The target was a putative PIN-domain nucleic acid-binding protein from Thermococcus.

Target sequence: MSTFSTGERVFLDTSFILNFLFGDERAVIALEKMIDEGTRFYINPTVIGEVWFQLMANEYVKKHGRYSTYGIREKVGEIKEAINVADEFFSALPELEVVEITERTVEIARRLIEEHNLLPNDAMILASCIQYGIKMIATFDSDFKNVPNIETLP

Starting minibinder sequence: MTKEEKVEDLEERVEELEEKFEEPGEPLEDLVKEAKELRAEIKKAFKKYPEEFGPLLARLGIRLLYIKRKAIEEREKEEQ

Predicted starting complex, target first:
């Protein structure tokens, strides 16, 4: 039987955070359990940027009825407050650390792209996990399942 | 009820619940139960209109995280 490890370090991927914010039961149950177990949470600047962008994009679609990268760029002033939800989420977590992206992170990410065909943002996320010894990623992205020595949850 | 009317109704109920979390003397267990029931209701609307109701779901989820954080902080104070 597979269970979450108590007191473990878990990196939160963009897809997990967004699914939590929009009420996906798997994400809600997993996060609540991890908090109860004293889990230490990690993100990096790549995750922050992706979460912010997706929240702004959702607000754009809400206001304008369709997705448009051009429209998003033109309408940042209308939609930028949508990121406040992410800042509130990050503040609400009991133990969250933002890890740095360094030159070493980039070197590891480049190797991951070469070896595992990851898109650049996924590679930067996984590179942070490798660099800082974080072996668990909370994600719904199946691309991380193809990388050895990293476990995904839920 | 129109989509816009349903958004206004559910948003008002979320705001009322948020105000209750700030009031002294409110039973926290009852408020958490009420919040989870409201979340389930908003989730039904979210399935049909995700962009309109997603922000309300996020607000409730974050409020529940703050409550959990408070409970952890209070437990830690009692251990000191």
């Amino acid at each position: 039987m597979s269970t979450f490890s108590t007191g473990e370090r878990v990196f939160l991927d963009t897809s997990f955070i967004l699914n939590f914010l929009f009420g996906d039961e798997r994400a809600v149950i997993a996060l609540e359990k991890m908090i109860d177990e004293g889990t230490r949470f990690y993100i990096n600047p790549t995750v922050i940027g992706e979460v912010w962008f997706q929240l702004m994009a959702n607000e754009y679609v809400k206001k304008h009825g369709r997705y448009s990268t051009y429209g998003i760029r033109e309408k940042v002033g209308e939609i930028k407050e949508a990121i406040n939800v992410a800042d509130e989420f990050f503040s609400a977590l009991p133990e969250l650390e933002v890890v740095e992206i360094t030159e070493r992170t980039v070197e590891i990410a480049r190797r991951l792209i070469e070896e595992h065909n990851l898109l650049p943002n996924d590679a930067m996320i996984l590179a942070s996990c490798i660099q800082y010894g974080i072996k668990m990623i909370a994600t719904f992205d199946s691309d991380f399942k193809n990388v050895p020595n990293i476990e995904t949850l839920p | 009820m129109t989509k816009e009317e349903k958004v206004e109704d559910l948003e008002e109920r979320v705001e009322e619940l948020e105000e209750k979390f700030e009031e002294p003397g409110e039973p926290l267990e009852d408020l958490v139960k009420e919040a989870k029931e409201l979340r389930a209701e908003i989730k039904k609307a979210f399935k049909k209109y995700p962009e309109e109701f997603g922000p309300l779901l996020a607000r409730l989820g974050i409020r529940l995280l703050y409550i959990k954080r408070k409970a952890i902080e209070e437990r830690e104070k009692e251990e000191q």

All structures and binding effects described here were predicted computationally, and none was measured.

## Variant 1: positions 39 and 46

The binder received tyrosine in place of both Arg39, which grazed target Val28 and Glu32, and Phe46, which rested against target Phe22. These helix 2 mutations were expected to reduce affinity greatly, so the starting design remained the incumbent, the best design so far. The variant could not be placed reliably on the target, and neither mutation could be blamed individually.

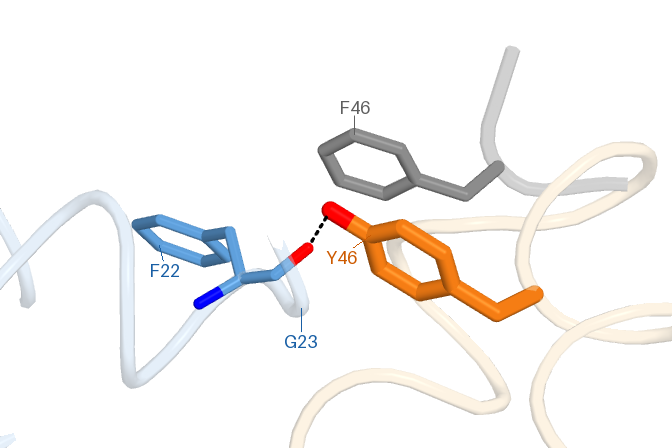
Tyrosine (orange) in place of binder Phe46 (gray), with target Phe22 and Gly23 (blue). Each close-up shows one of several predicted models, with close polar atoms joined by dashes; the text follows the consensus of the predictions, so the two can differ.

## Variant 2: position 57

Valine was introduced in place of binder Leu57, a helix 3 residue that also touched target Phe22. The mutation was expected to reduce affinity. No dependable binding arrangement emerged, although the shorter, β-branched valine plausibly covered the aromatic ring less well.

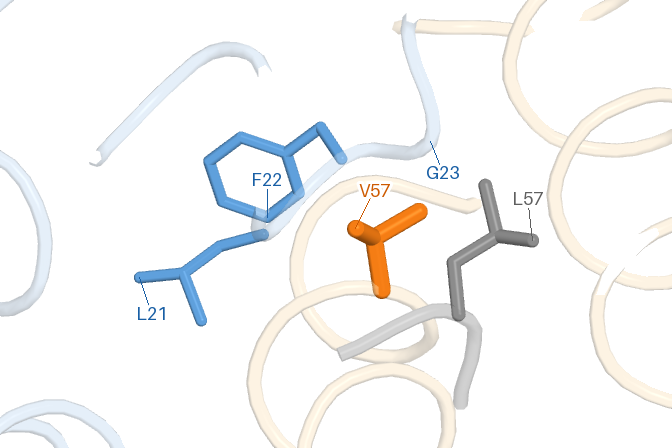
Valine in place of binder Leu57, overlaid on the incumbent's pose, with target Leu21, Phe22 and Gly23.

## Variant 3: position 65

This variant carried tyrosine in place of Leu65, which projected from the binder's helix 3 among target Phe20, Leu31, Phe89 and Ala92. A large reduction in affinity was expected. The binding geometry was uncertain, but a hydrophobic pocket that accommodated leucine may have lacked room for a ring with a polar hydroxyl.

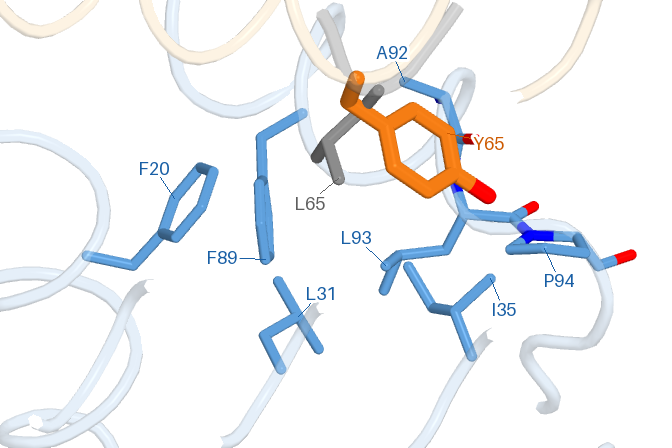
Tyrosine in place of binder Leu65, overlaid on the incumbent's pose, with target Phe20, Leu31, Ile35, Phe89, Ala92, Leu93 and Pro94.

## Variant 4: positions 36 and 64

Arginine in place of Lys36 on helix 2 was combined with lysine in place of Leu64 on helix 3. Neither original binder residue touched the target consistently. Predicted affinity was essentially unchanged, and the pair was not retained. Lys64 formed a salt bridge with target Glu32 and binder Ile62 reached target Phe20, while Arg36 made no lasting contact. Binder Lys43, Phe46 and Glu51 lost interactions with target Gly23, Phe22 and Val61, respectively, which may have offset the gains.

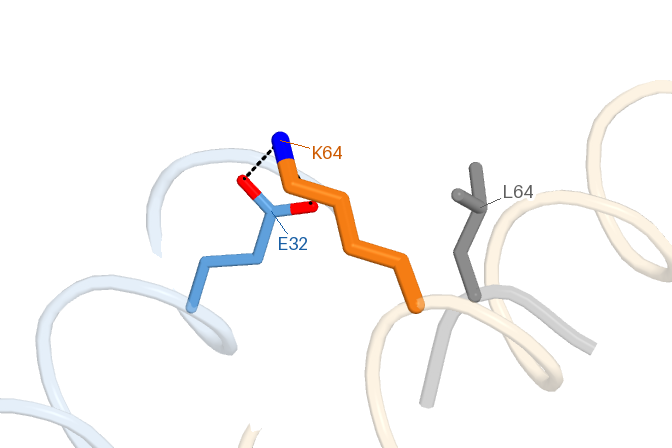
Lysine in place of binder Leu64, with target Glu32.

## Variant 5: positions 57 and 68

The binder took glutamine in place of Leu57, which contacted target Phe22, and asparagine in place of Lys68, which lay along target Glu32 and Ile35 and formed a salt bridge with Asp36. Together, these helix 3 mutations were expected to reduce affinity sharply. No trustworthy complex was obtained. Losing a hydrophobic side chain, a positive charge or both could have been responsible.

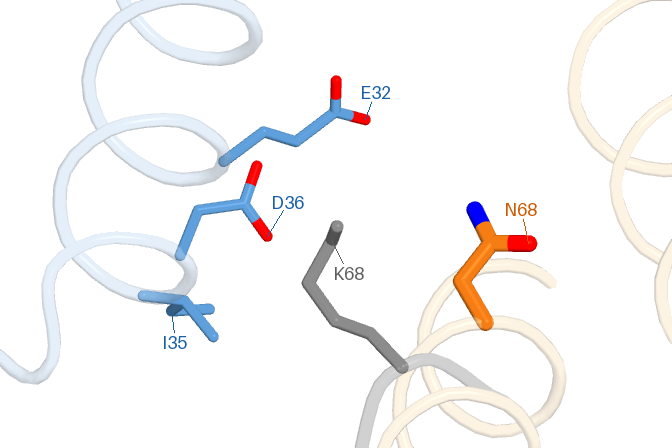
Asparagine in place of binder Lys68, overlaid on the incumbent's pose, with target Glu32, Ile35 and Asp36.

## Variant 6: position 68

Tyrosine in place of Lys68 changed only the binder residue facing target Glu32, Ile35 and Asp36. Affinity was expected to fall steeply. The binder's placement was unresolved, but lysine probably suited this patch by offering both an aliphatic stem for the isoleucine and a charge for the acids. Tyrosine could not supply that charge.

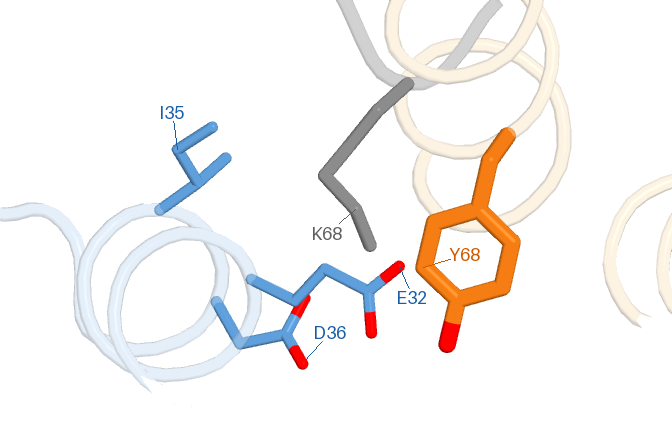
Tyrosine in place of binder Lys68, with target Glu32, Ile35 and Asp36.

## Variant 7: position 51

Glycine was tried in place of binder Glu51, which touched target Val61 and Lys62 from early in helix 3. The mutation was expected to leave affinity about the same and was not kept. Gly51 only brushed target Lys62, suggesting that the glutamate's contacts had contributed little overall.

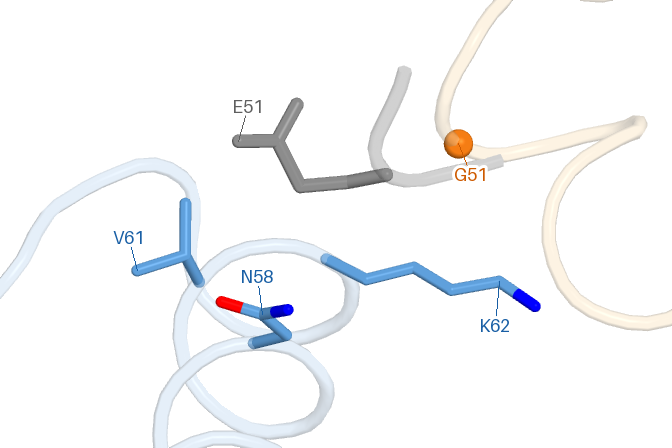
Glycine in place of binder Glu51, with target Asn58, Val61 and Lys62.

## Variant 8: position 62

Valine was introduced in place of binder Ile62, which met target Leu21, Val85, Glu88 and Phe89 from the middle of helix 3. This mutation was expected to enhance affinity, and the variant became the incumbent. Val62 kept only the contacts with target Glu88 and Phe89. However, binder Ala58 now reached target Val85, and binder Tyr66 formed a hydrogen bond to the backbone of target Glu88. Removing one carbon may have let the helix settle more snugly while keeping the position hydrophobic.

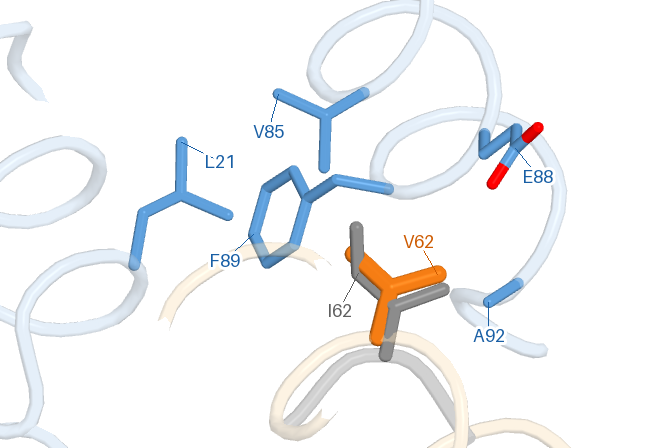
Valine in place of binder Ile62, with target Leu21, Val85, Glu88, Phe89 and Ala92.

## Variant 9: position 39

With Val62 carried forward, the binder received tyrosine in place of Arg39, which lightly touched target Val28 and Glu32. The expected result was a large reduction in affinity. The binder shifted, with Tyr39 hydrogen-bonded to target Glu32 and binder Leu65 touching target Ile35. Binder Lys43 exchanged its hydrogen bond to target Gly23 for a salt bridge with Glu32, and binder Phe46 and Glu51 left target Phe22 and Lys62, respectively. The new interactions apparently did not compensate for this displacement.

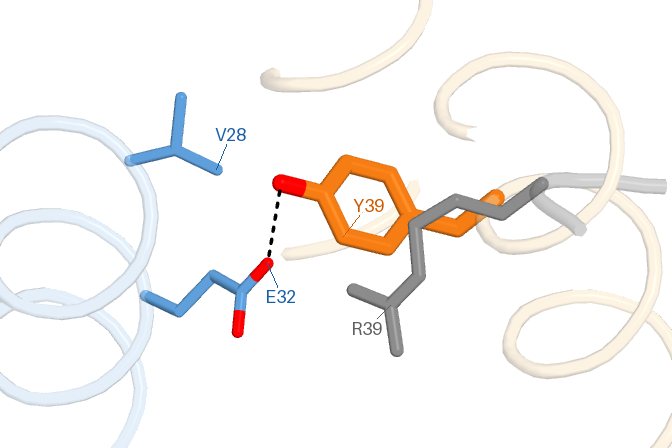
Tyrosine in place of binder Arg39, with the earlier binder overlaid on the new pose, beside target Val28 and Glu32.

## Variant 10: position 57

Phenylalanine in place of binder Leu57 put an aromatic side chain at a position that contacted target Phe22. It was expected to reduce affinity substantially. No reliable binding mode was found. Since the smaller valine had also been unfavorable, this site probably depended on leucine's size and shape as well as its hydrophobicity.

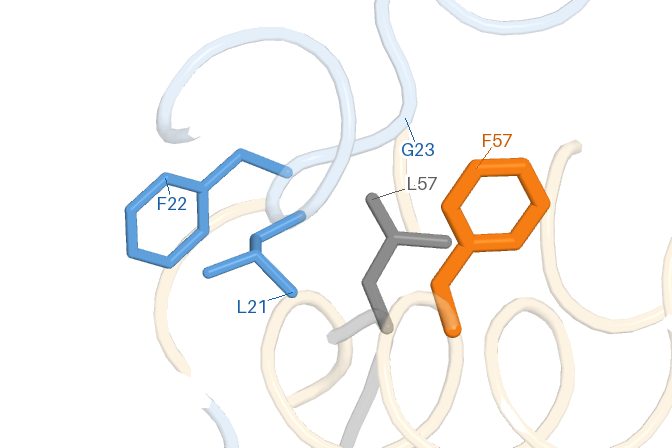
Phenylalanine in place of binder Leu57, with target Leu21, Phe22 and Gly23.

## Variant 11: positions 54 and 62

The binder's helix 3 received isoleucine in place of Gly54, which skimmed target Phe22, and alanine in place of Val62, which touched target Glu88 and Phe89. The pair was expected to reduce affinity greatly. Ile54 contacted target Phe22 and Asn58, and Ala62 kept valine's partners. Binder Ala58 moved its packing from target Leu21 to Phe22, which binder Phe46 no longer touched, while binder Glu11 and Pro55 replaced Glu51 beside target Lys62. Added bulk at 54, reduced filling at 62 or both may have disturbed the fit.

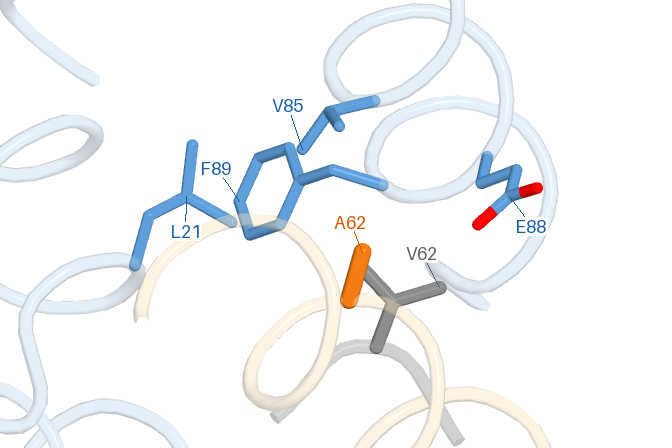
Alanine in place of binder Val62, with target Leu21, Val85, Glu88 and Phe89.

## Variant 12: positions 39 and 64

Tyrosine in place of binder Arg39, which grazed target Val28 and Glu32, was paired with lysine in place of binder Leu64, which had no persistent target contact. The combination was expected to enhance affinity, and both mutations joined Val62 in a new incumbent. Lys64 formed a salt bridge with target Glu32, while Tyr39 lay lightly against target Phe20, Gly23 and Val28. Binder Arg69 lost contact with target Ala92.

Only Lys64 distinguished this design from variant 9, so the lysine was beneficial when Tyr39 was present. By engaging target Glu32, it may have kept the tyrosine from drawing the binder out of position. Whether Tyr39 added anything itself remained unresolved.

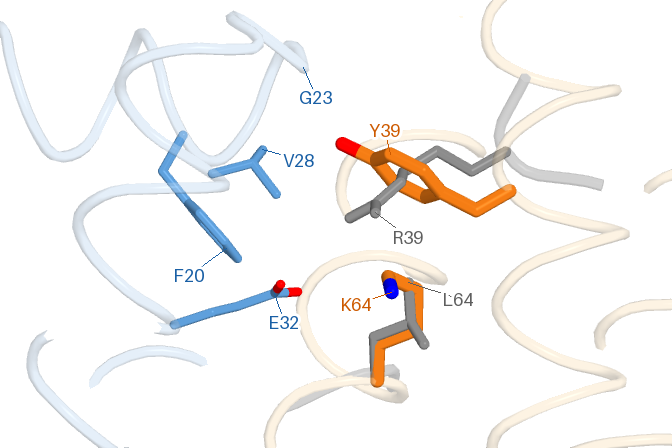
Tyrosine in place of binder Arg39 and lysine in place of binder Leu64, with target Phe20, Gly23, Val28 and Glu32.

## Variant 13: position 57

The new incumbent received valine in place of Leu57, which still rested on target Phe22. A reduction in affinity was expected, as in variant 2. Val57 also touched target Phe22, so the contacts alone did not explain the loss. Looser packing or valine's lower helix propensity could have contributed.

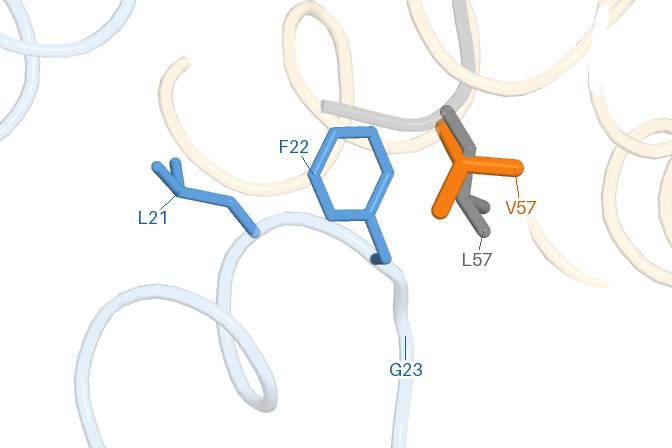
Valine in place of binder Leu57, with target Leu21, Phe22 and Gly23.

## Variant 14: positions 57 and 62

Valine in place of binder Leu57, beside target Phe22, was combined with isoleucine in place of binder Val62, beside target Glu88 and Phe89. These mutations were expected to reduce affinity markedly. Val57 kept its partner and Ile62 regained target Leu21 and Val85, but binder Ala58 lost target Val85 and binder Tyr66 lost its hydrogen bond to target Glu88. The reduction exceeded that for Val57 alone, supporting the inference that isoleucine held neighboring residues away from the target.

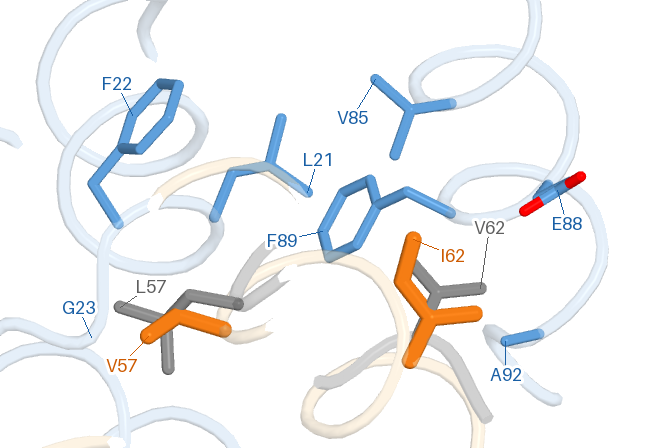
Isoleucine in place of binder Val62 and valine in place of binder Leu57, with target Leu21, Phe22, Val85, Glu88 and Phe89.

## Variant 15: positions 62 and 66

The binder carried isoleucine in place of Val62, which contacted target Glu88 and Phe89, and aspartate in place of Tyr66. From helix 3, the tyrosine had covered target Ser91 and Ala92 and hydrogen-bonded to the Glu88 backbone. Predicted affinity dropped steeply. Ile62 again reached target Leu21 and Val85, whereas Asp66 scarcely met Ala92. Binder Ala58 lost its backbone hydrogen bond with target Leu21 and its contact with Val85, although binder Arg69 gained a hydrogen bond to the target's Ala92 backbone. Both mutations plausibly contributed, but their effects were not separated.

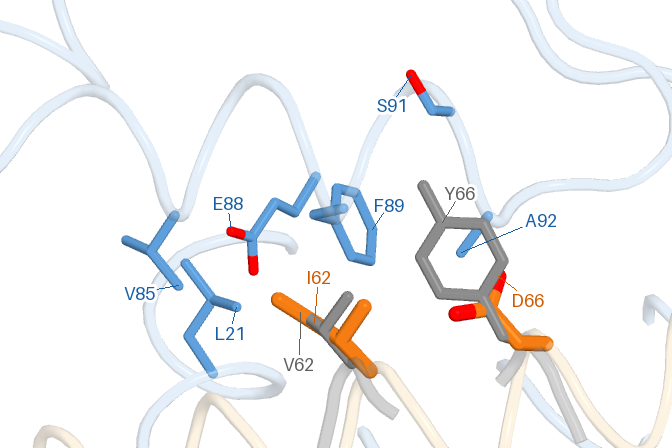
Isoleucine in place of binder Val62 and aspartate in place of binder Tyr66, with target Leu21, Val85, Glu88, Phe89, Ser91 and Ala92.

## Variant 16: position 59

Aspartate was introduced in place of binder Arg59, a helix 3 residue in marginal contact with target Val85. The mutation was expected to reduce affinity greatly. Asp59 lay close to target Glu88, suggesting that repulsion between like charges mattered even at a position with little direct packing.

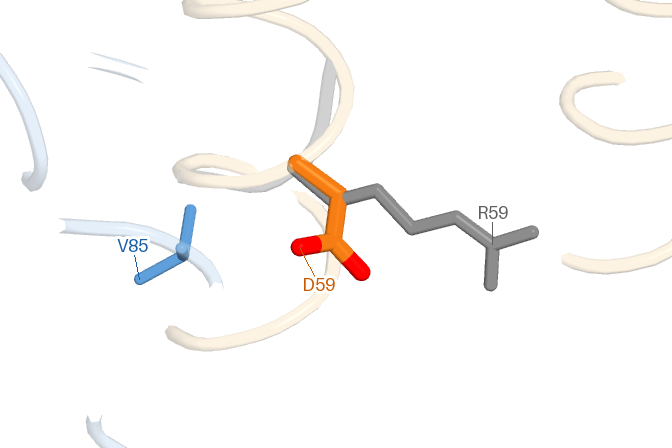
Aspartate in place of binder Arg59, with target Val85.

## Variant 17: position 55

Glutamate in place of binder Pro55 altered a helix 3 position that just reached target Glu59 and Lys62. No appreciable change in affinity was expected, and the incumbent stood. Glu55 formed a salt bridge with target Lys62 but also approached target Glu59, so attraction and repulsion may have canceled.

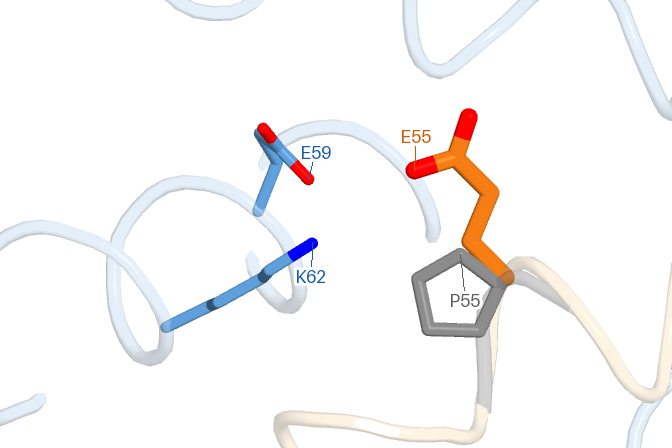
Glutamate in place of binder Pro55, with target Glu59 and Lys62.

## Variant 18: position 62

Histidine was tried in place of binder Val62, which sat against target Glu88 and Phe89. It was expected to reduce affinity severely. The complex could not be modeled with confidence, but a larger, polar ring probably fitted poorly where even isoleucine had been less favorable than valine.

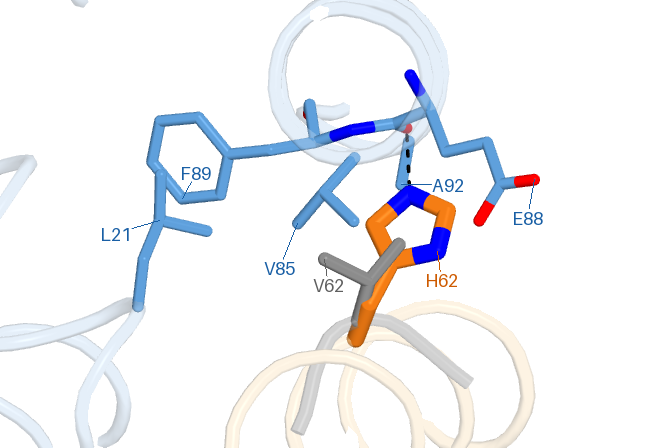
Histidine in place of binder Val62, with target Leu21, Val85, Glu88, Phe89 and Ala92.

## Variant 19: positions 43 and 72

The binder received glutamine in place of Lys43 on helix 2 and valine in place of Ile72 on helix 3. The lysine had hydrogen-bonded to the backbone of target Gly23, and the isoleucine had brushed target Ile35 and Asp36. A large reduction in affinity was expected. Gln43 preserved the hydrogen bond and Val72 the light contacts, leaving the result unexplained by the interface and attributable to neither mutation in particular.

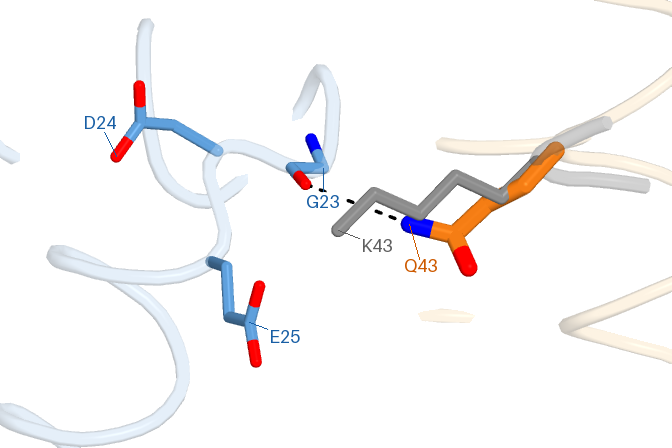
Glutamine in place of binder Lys43, with target Gly23, Asp24 and Glu25.

## The resulting design and the target's preferences

Variant 12 was the best design overall, with tyrosine in place of Arg39, valine in place of Ile62 and lysine in place of Leu64. Together, these mutations were expected to enhance affinity greatly over the starting design, and the interface was predicted with confidence.

Final minibinder sequence: MTKEEKVEDLEERVEELEEKFEEPGEPLEDLVKEAKELYAEIKKAFKKYPEEFGPLLARLGVRKLYIKRKAIEEREKEEQ

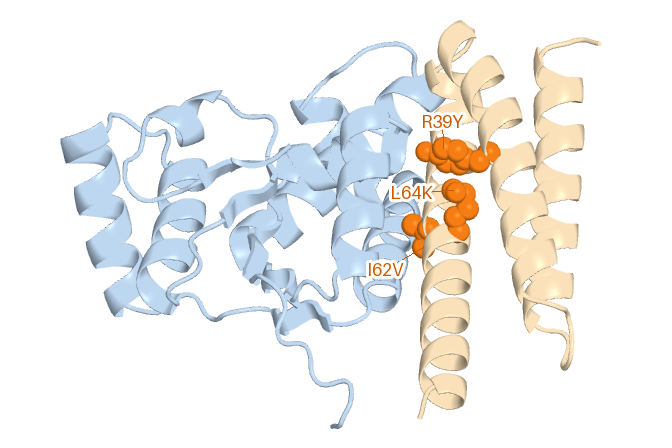
The final complex, with the target in pale blue, the binder in pale orange and the side chains that differ from the start as orange spheres.

The binder's helix 3 carried most of the modeled interface, supported by Lys43 and Phe46 on helix 2. Binder Lys43, Ala58, Tyr66 and Arg69 hydrogen-bonded to the target backbone at Gly23, Leu21, Glu88 and Ser91, respectively. At the periphery, binder Glu76 and Gln80 reached target Thr3 and Ser2.

At the center, the predictions favored closely fitted aliphatic side chains: leucine at binder position 57 against target Phe22, valine at 62 against target Glu88 and Phe89, and leucine at 65 among target Phe20, Leu31, Phe89 and Ala92. Along the acidic edge, they favored lysines at binder positions 64 and 68, paired with target Glu32 and Asp36. Binder positions 51 and 55 tolerated the mutations tried.

The predictions argued against the aromatic replacements tried at binder positions 57, 62, 65 and 68, against valine at 57, and against tyrosine at 39 without Lys64. They also disfavored a negative charge at binder position 59, near target Glu88. Overall, they favored a snug hydrophobic face flanked by positive charges that complemented the target's acids.